# Substitutions in a nanobody against a Pontibacterium DUF3768 domain-containing protein

Target sequence: MNERTELIRKYNDSFRSRVADPIACQHLIDADLLHIHFTVGIGALTGGGPGYLEILGAVQNAEISEGNDPYGEHDFGAFEHKGAKCYWKFDYYDKLKARGSEDPADLDLTLRVLTIMLASEY

Starting nanobody, numbered sequentially: QVQLQESGGGLVQAGGSLRLSCVASGRLSSDYFEVWFRQAPGKERKFVAAIDDRGTLYAESVKGRFTISRDNAKNTVHLQMNSLKPEDTAVYYCHSVRKEWIRWYWGKGTQVTVSS

Predicted starting complex, target first:
Amino acid sequence: MNERTELIRKYNDSFRSRVADPIACQHLIDADLLHIHFTVGIGALTGGGPGYLEILGAVQNAEISEGNDPYGEHDFGAFEHKGAKCYWKFDYYDKLKARGSEDPADLDLTLRVLTIMLASEY
Amino acid sequence: QVQLQESGGGLVQAGGSLRLSCVASGRLSSDYFEVWFRQAPGKERKFVAAIDDRGTLYAESVKGRFTISRDNAKNTVHLQMNSLKPEDTAVYYCHSVRKEWIRWYWGKGTQVTVSS
Repeated sequence: MNERTELIRKYNDSFRSRVADPIACQHLIDADLLHIHFTVGIGALTGGGPGYLEILGAVQNAEISEGNDPYGEHDFGAFEHKGAKCYWKFDYYDKLKARGSEDPADLDLTLRVLTIMLASEY
Repeated sequence: QVQLQESGGGLVQAGGSLRLSCVASGRLSSDYFEVWFRQAPGKERKFVAAIDDRGTLYAESVKGRFTISRDNAKNTVHLQMNSLKPEDTAVYYCHSVRKEWIRWYWGKGTQVTVSS
């Protein structure tokens, strides 16, 4: 694919591969590169903390199907956890989180928000 | 840091009502969601109800009987429990979660006992 899309995919895969590692994930958060957002449905599903850590492991290990990835960015996926269908999704914001990023391939311009939710909350 | 304190539990006859409260010592805001869980003796902790700035969610077993609400100005979450049944007997826990990267807090729990 084009270089921009490949770079976006590379960053999304790299960030997702680190969300279940507390040290690596914290580095991304501290660098203002990543926020993680759980919905109330995930709170219900996991039984509260520390169950959120198990779901981060599921997101890290989730496979991406072509039906959920039409642009090849690896910015959305589905997984099952404790019998419930869940989604994870990256959104690209500017550093103020006021509007969309001008260039998701540029980490200096972009804050990625990883949202984890029940399919019913999408 | 946020500390949570539940109150309003007690003994009530089946068909009765109780109102649980959870007061936070720190600031609650749109950045948090709150959840009530309950745990009966020898059982796993189970979801009851949740609330955030977008809405509410209820376990199927309590829909139509329980209502969750929150007052952000008073840092308080409530659980109104109506038409109580013996199977609602449990310790009820307040749980608060910061949405944008996890910090979570638990209360110490309040006992609810529903007699037949």

All structures and binding changes here come from computational prediction, not from laboratory measurement.

## Design 1: Phe33Ser + Val97Phe + Glu100Pro

In the starting binder, Phe33 of CDR1 rests against target Phe38, Val40, Gly43 and Tyr52. In CDR3, Val97 touches target Tyr52 and Glu100 hydrogen-bonds to target His35. The triple variant is predicted to lose much of its affinity. No reliable complex emerges, and the three effects cannot be separated.

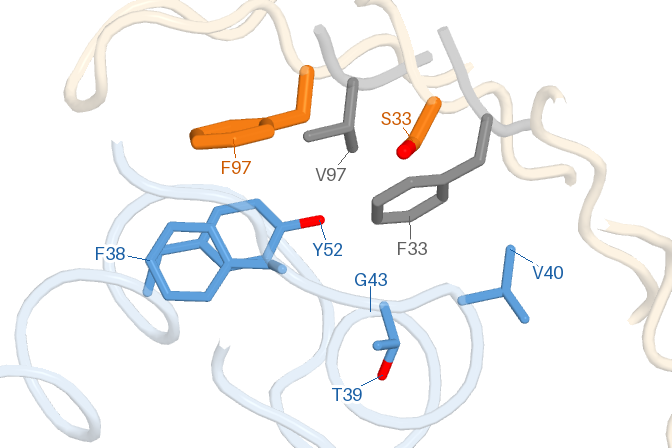
Phe33Ser and Val97Phe (old side chains gray, new orange) beside target Phe38, Val40 and Tyr52 (blue). Here and below, any dashes link polar atoms that lie close in one sampled model; the text counts only contacts that most of the models share.

## Design 2: His95Lys + Lys99Met + Glu100Gln

Binder His95 touches target Gly48 and hydrogen-bonds to Tyr52 and the Gly49 backbone, while Lys99 and Glu100 meet target His37 and His35. What these substitutions do is sharply reduce predicted binding. The binder's placement becomes uncertain; losing the histidine's hydrogen bonds is one possible cause.

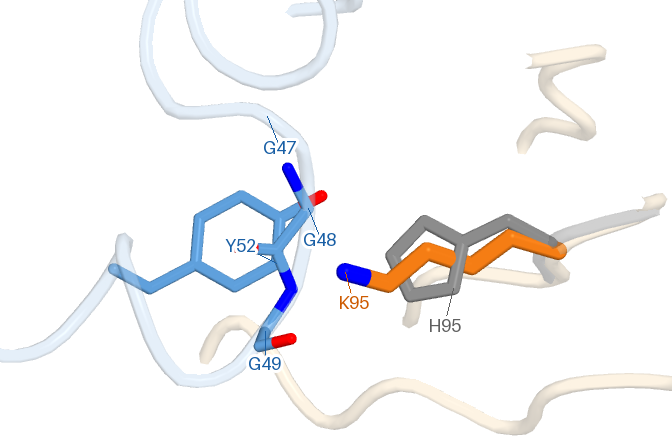
His95Lys, overlaid on the earlier pose, near target Gly48, Gly49 and Tyr52.

## Design 3: Gly55Ala

Binder Gly55, in CDR2, has no consistent target contact. Bearing Gly55Ala, the binder is expected to bind less strongly, with no dependable pose. Contacts do not explain this, though the loop may need backbone angles that favor glycine.

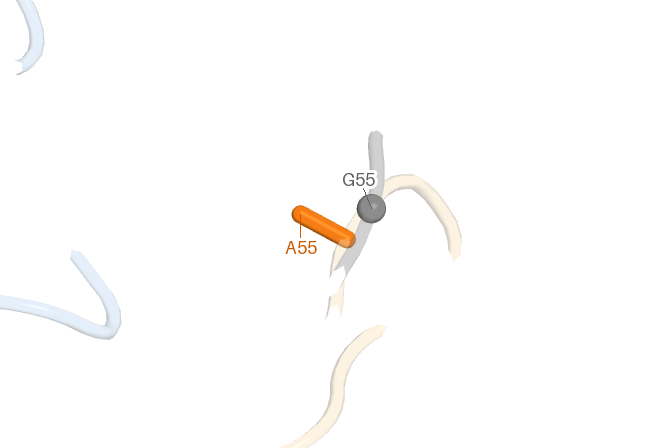
Gly55Ala, with no target residue near enough to draw.

## Design 4: Ala50Leu + Val97Ile + Ile102Thr

Binder Ala50, Val97 and Ile102 lie against target Val40, Tyr52 and Phe38, respectively. This variant suffers a large loss of predicted affinity and cannot be placed reliably. Either added bulk or added polarity could disturb these hydrophobic contacts.

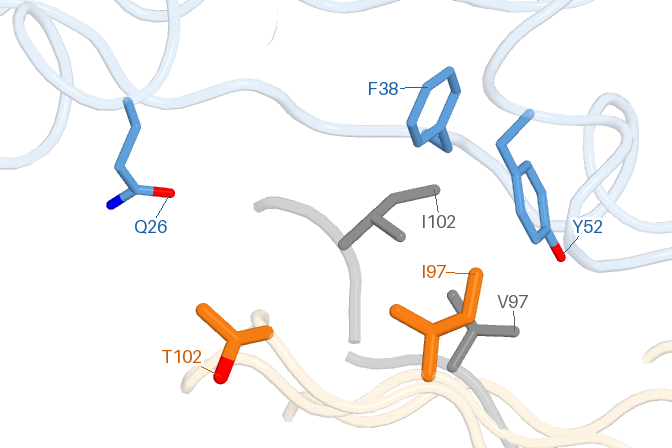
Val97Ile and Ile102Thr, overlaid on the earlier pose, with target Gln26, Phe38 and Tyr52.

## Design 5: Val97Ile

Binder Val97, which touches target Tyr52, now changes alone. The effect is a steep drop in predicted binding, with no trustworthy pose. A single extra methylene group suffices, suggesting little spare room beside the tyrosine.

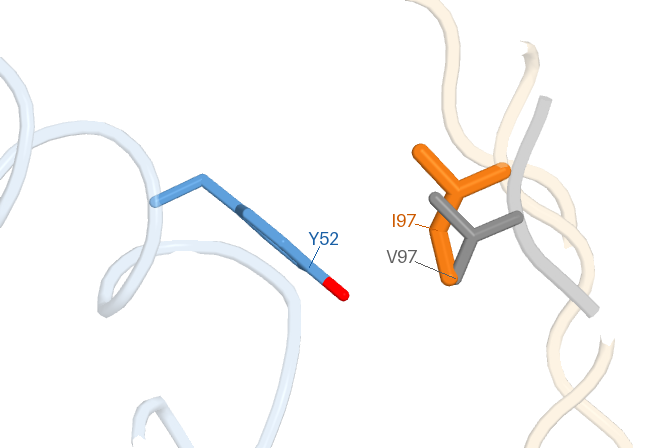
Val97Ile beside target Tyr52.

## Design 6: Trp101Val

Binder Trp101, in CDR3, hydrogen-bonds to target Gln26 and leans on Ile29. Bearing Trp101Val, the binder is predicted to bind more strongly than the starting sequence, and becomes the current lead. Valine makes no lasting target contact, so contacts do not explain the gain, but the indole's interactions appear dispensable.

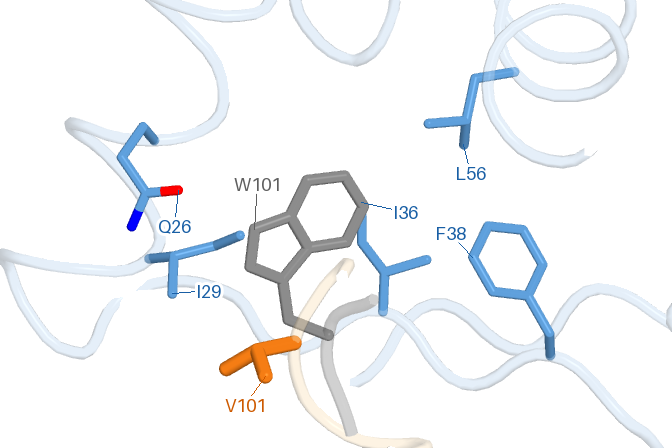
Trp101Val with target Gln26, Ile29 and Ile36.

## Design 7: Trp104Phe

Binder Trp104, in CDR3, spreads across target Gly49, Pro50, Tyr52 and Leu53. The Trp104Phe variant falls far below the current lead in predicted affinity. Its pose is uncertain, perhaps because one ring cannot span the surface that two fused rings cover.

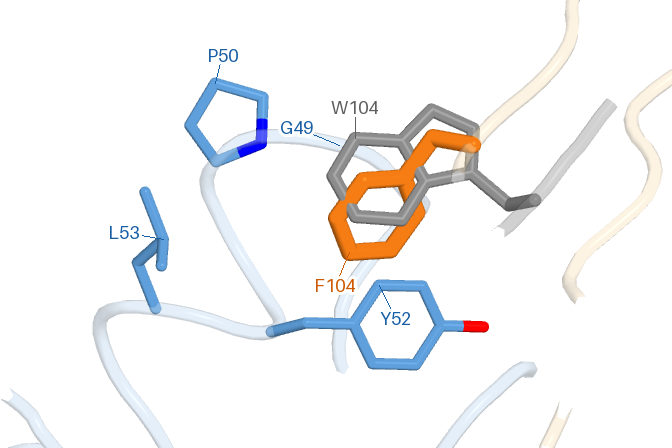
Trp104Phe with target Gly49, Pro50, Tyr52 and Leu53.

## Design 8: Glu100Asn

In the current lead, Glu100 touches and hydrogen-bonds to target His35 and forms a salt bridge with target Lys97. What Glu100Asn does is boost predicted binding, and it joins Trp101Val in the current lead.

Asparagine still touches target His35, hydrogen-bonds to Lys97 and gains a backbone-to-backbone hydrogen bond with Ile36, while binder Phe33 loses contact with target Tyr52. The shorter, neutral side chain may let CDR3 settle against the target strand.

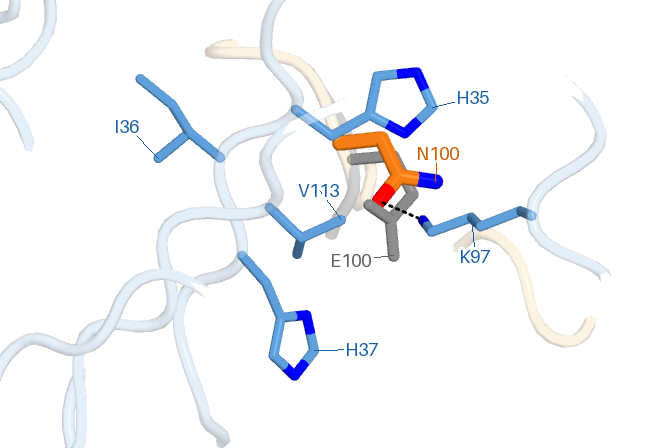
Glu100Asn with target His35, Ile36, His37 and Lys97.

## Design 9: Lys99Asp

Binder Lys99 lies along target His37. Bearing Lys99Asp, the binder is expected to bind far less strongly. Aspartate keeps that contact and adds a hydrogen bond, but the bonds from binder His95 to target Tyr52 and from Asn100 to target Ile36 disappear. Accommodating the short, acidic side chain may shift the loop.

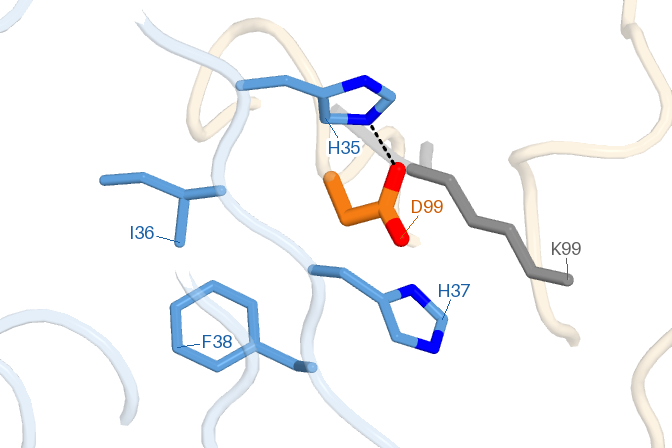
Lys99Asp beside target His35, Ile36, His37 and Phe38.

## Design 10: Ala50Pro + Ile51Phe + Asn100Tyr

Binder Ala50 contacts target Val40, which Ile51 only grazes, and Asn100 engages target His35, Ile36 and Lys97. The variant loses much of its computed affinity and has no settled pose. Proline could distort CDR2, or either aromatic ring could cause crowding.

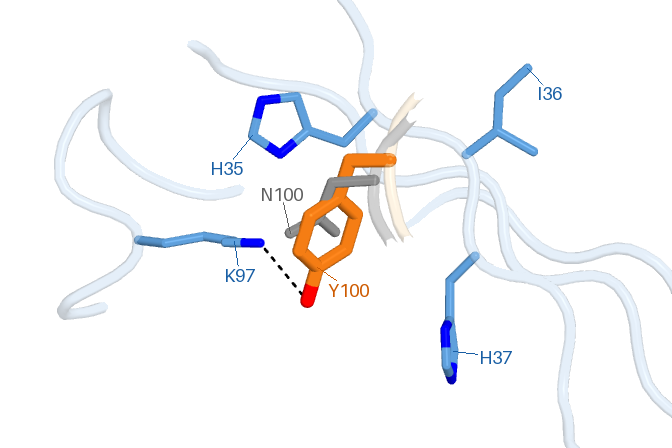
Asn100Tyr with target His35, Ile36, His37 and Lys97.

## Design 11: Ile102Phe

In the current lead, Ile102 nestles against target Ile36 and Leu56. Ile102Phe greatly reduces predicted binding. The ring reaches target Leu53 and Leu56 but leaves Ile36, which also loses its backbone bond to binder Asn100. Phenylalanine may be too bulky to sit where isoleucine does.

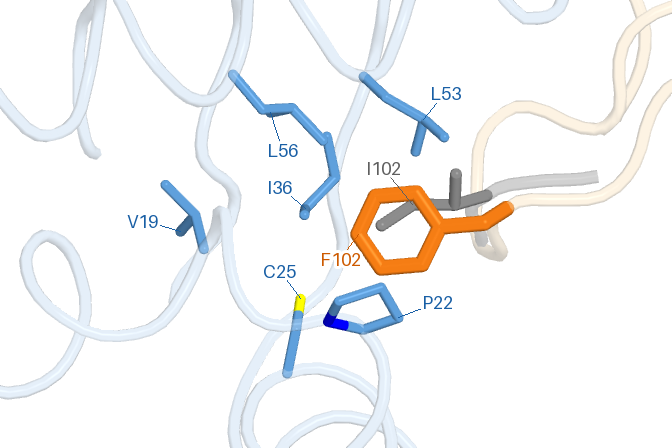
Ile102Phe with target Ile36, Leu53 and Leu56.

## Design 12: Phe33Ser

Binder Phe33 now covers target Phe38, Thr39, Val40 and Gly43. With Phe33Ser, the binder is predicted to bind much more weakly. Serine only brushes target Val40, and binder His95 and Trp106 lose hydrogen bonds to target Tyr52 and Gly49, respectively. Removing this hydrophobic bulk probably loosens the surrounding interface.

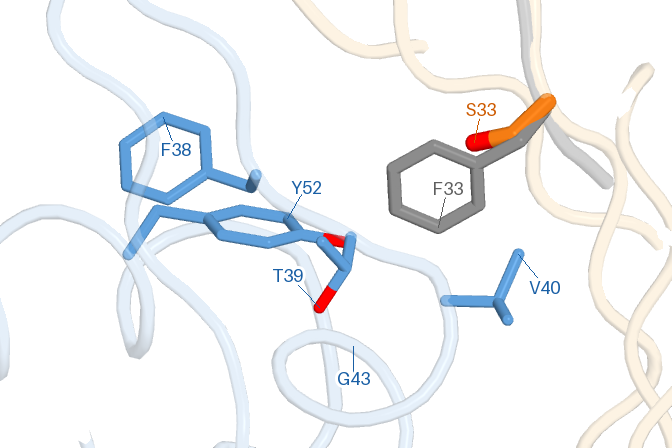
Phe33Ser with target Phe38, Thr39, Val40 and Gly43.

## Design 13: Lys99Gln + Asn100Gly + Trp104Phe

Binder Lys99 and Asn100 line the target's His35–His37 strand, while Trp104 covers target Gly49, Pro50, Tyr52 and Leu53. This variant shows a large loss of modelled affinity.

Gln99 adds a hydrogen bond to the target's Phe38 backbone, but Gly100 keeps only the backbone bond to target Ile36, and Phe104 touches only target Tyr52. Since Trp104Phe is damaging alone in design 7, it likely contributes here.

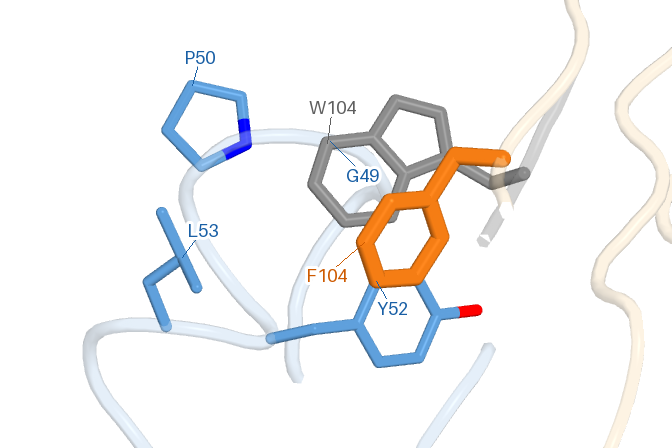
Trp104Phe beside target Gly49, Pro50, Tyr52 and Leu53.

## Design 14: Phe33Leu + Asp52Pro + Val101Pro

Binder Phe33 and Asp52 both meet target Val40, and Val101 skims target Ile29 and Ile36. Together, these substitutions sharply reduce predicted binding and leave the pose unresolved. Two new prolines may restrict the loops unfavorably, though neither is tested alone.

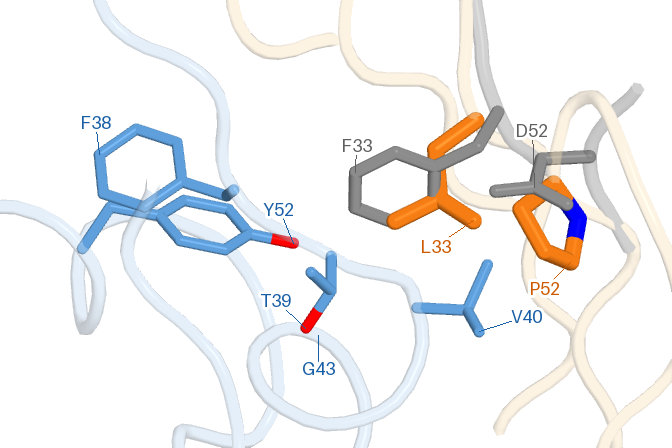
Phe33Leu and Asp52Pro, overlaid on the earlier pose, near target Phe38, Thr39 and Val40.

## Design 15: Val97Thr

Binder Val97 offers target Tyr52 a nonpolar contact. Bearing Val97Thr, the binder is expected to bind less strongly. Threonine touches and hydrogen-bonds to the tyrosine, while binder His95 trades its own bond to that residue for packing. The new hydroxyl may compete with the histidine. Binder Leu57 and Trp106 also lose contact with target Val40 and Gly48, respectively.

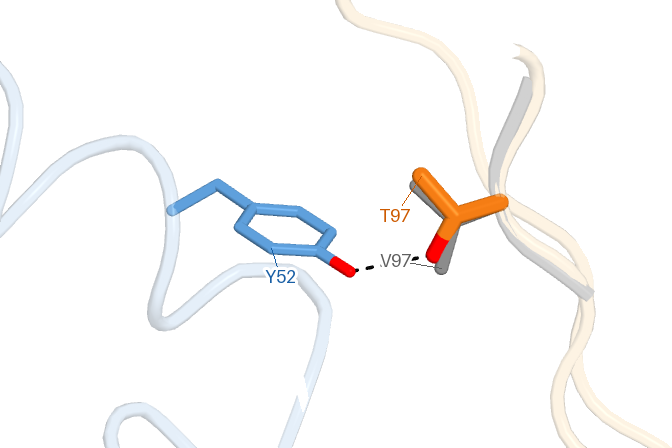
Val97Thr beside target Tyr52.

## Design 16: Phe33Leu + Val101Trp + Ile102Leu

Binder Phe33 covers target Phe38, Thr39, Val40 and Gly43; Val101 grazes target Ile29 and Ile36; and Ile102 contacts target Ile36 and Leu56. The variant gains predicted affinity and becomes the current lead.

Leu33 keeps all but the target Gly43 contact, Leu102 meets target Phe38 and Leu56, and the restored Trp101 hardly reaches target Ile29. Asn100 loses its backbone bond to target Ile36, so that bond is apparently not essential. The leucines may fit better around target Phe38, but no single substitution can be credited.

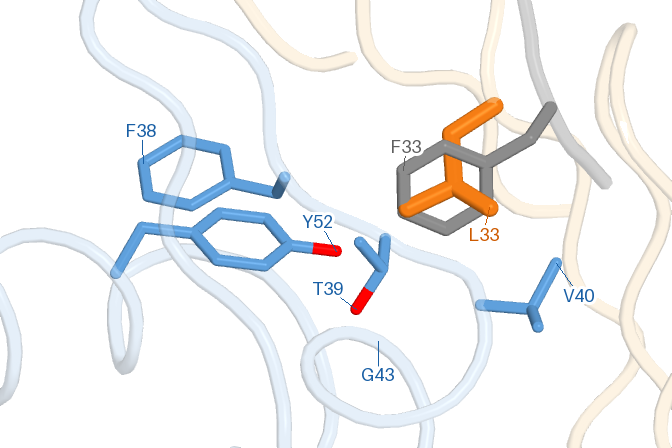
Phe33Leu with target Phe38, Thr39, Val40 and Gly43.

## Design 17: Leu57Lys

Binder Leu57, in CDR2, touches target Val40. What Leu57Lys does is leave predicted binding about as it was, so the current lead keeps leucine. Lysine lies along target Val40, Gly41 and Ala44, its hydrocarbon stem probably standing in for leucine.

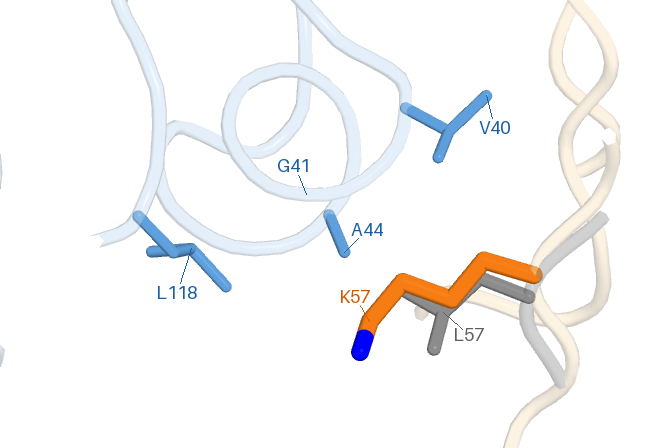
Leu57Lys with target Val40, Gly41 and Ala44.

## Design 18: Leu33Val

Binder Leu33 contacts target Phe38, Thr39 and Val40. Bearing Leu33Val, the binder is predicted to bind far less strongly. Only the target Val40 contact survives, suggesting that valine is too short to fill this site.

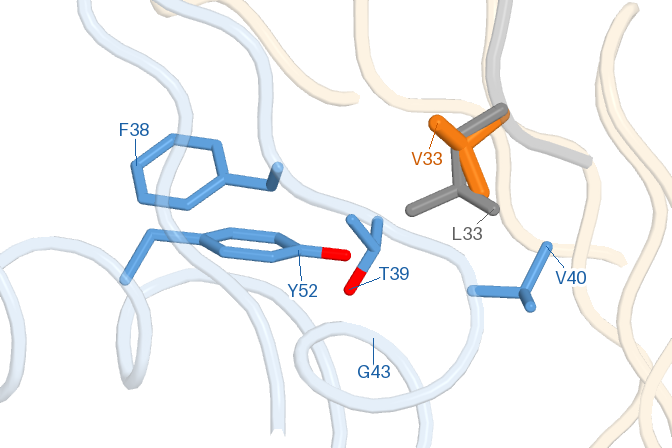
Leu33Val with target Phe38, Thr39 and Val40.

## The final design

Design 16 is the best overall, with predicted binding far better than at the start. Because position 101 returns to tryptophan, its net substitutions are Phe33Leu + Glu100Asn + Ile102Leu.

Final sequence: QVQLQESGGGLVQAGGSLRLSCVASGRLSSDYLEVWFRQAPGKERKFVAAIDDRGTLYAESVKGRFTISRDNAKNTVHLQMNSLKPEDTAVYYCHSVRKNWLRWYWGKGTQVTVSS

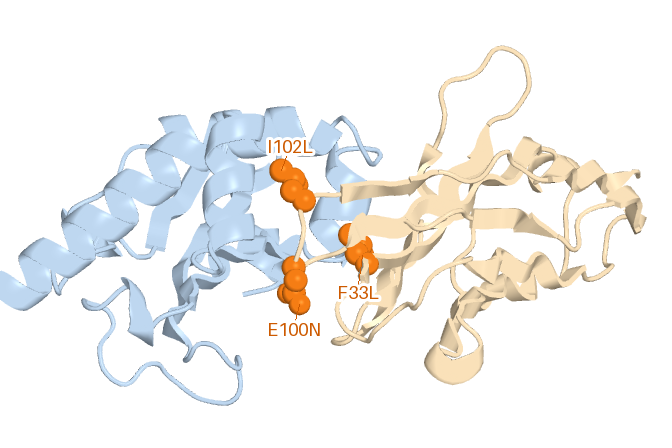
The final complex, with the target pale blue, the binder pale orange and side chains that differ from the start as orange spheres.

## What this target wants from a binder

The predictions favor closely fitted hydrophobic side chains around target Phe38, Val40 and Tyr52. On the binder, that means leucine or phenylalanine at 33, valine at 97, leucine or isoleucine at 102, and tryptophan at 104. Binder His95 and framework residues Phe37, Arg45 and Trp106 hold the target's glycine-rich loop.

Along the target's His35–His37 strand, the predictions favor binder Lys99 and the small, neutral Asn100. In the final model, the lysine pairs its backbone with target Ile36, and the asparagine hydrogen-bonds to both histidines. Binder positions 57 and 101 appear more tolerant.

The predictions argue against shrinking binder residue 33 to valine or serine, adding bulk or polarity at 97, and placing aspartate at 99, phenylalanine at 102 or 104, or alanine at 55.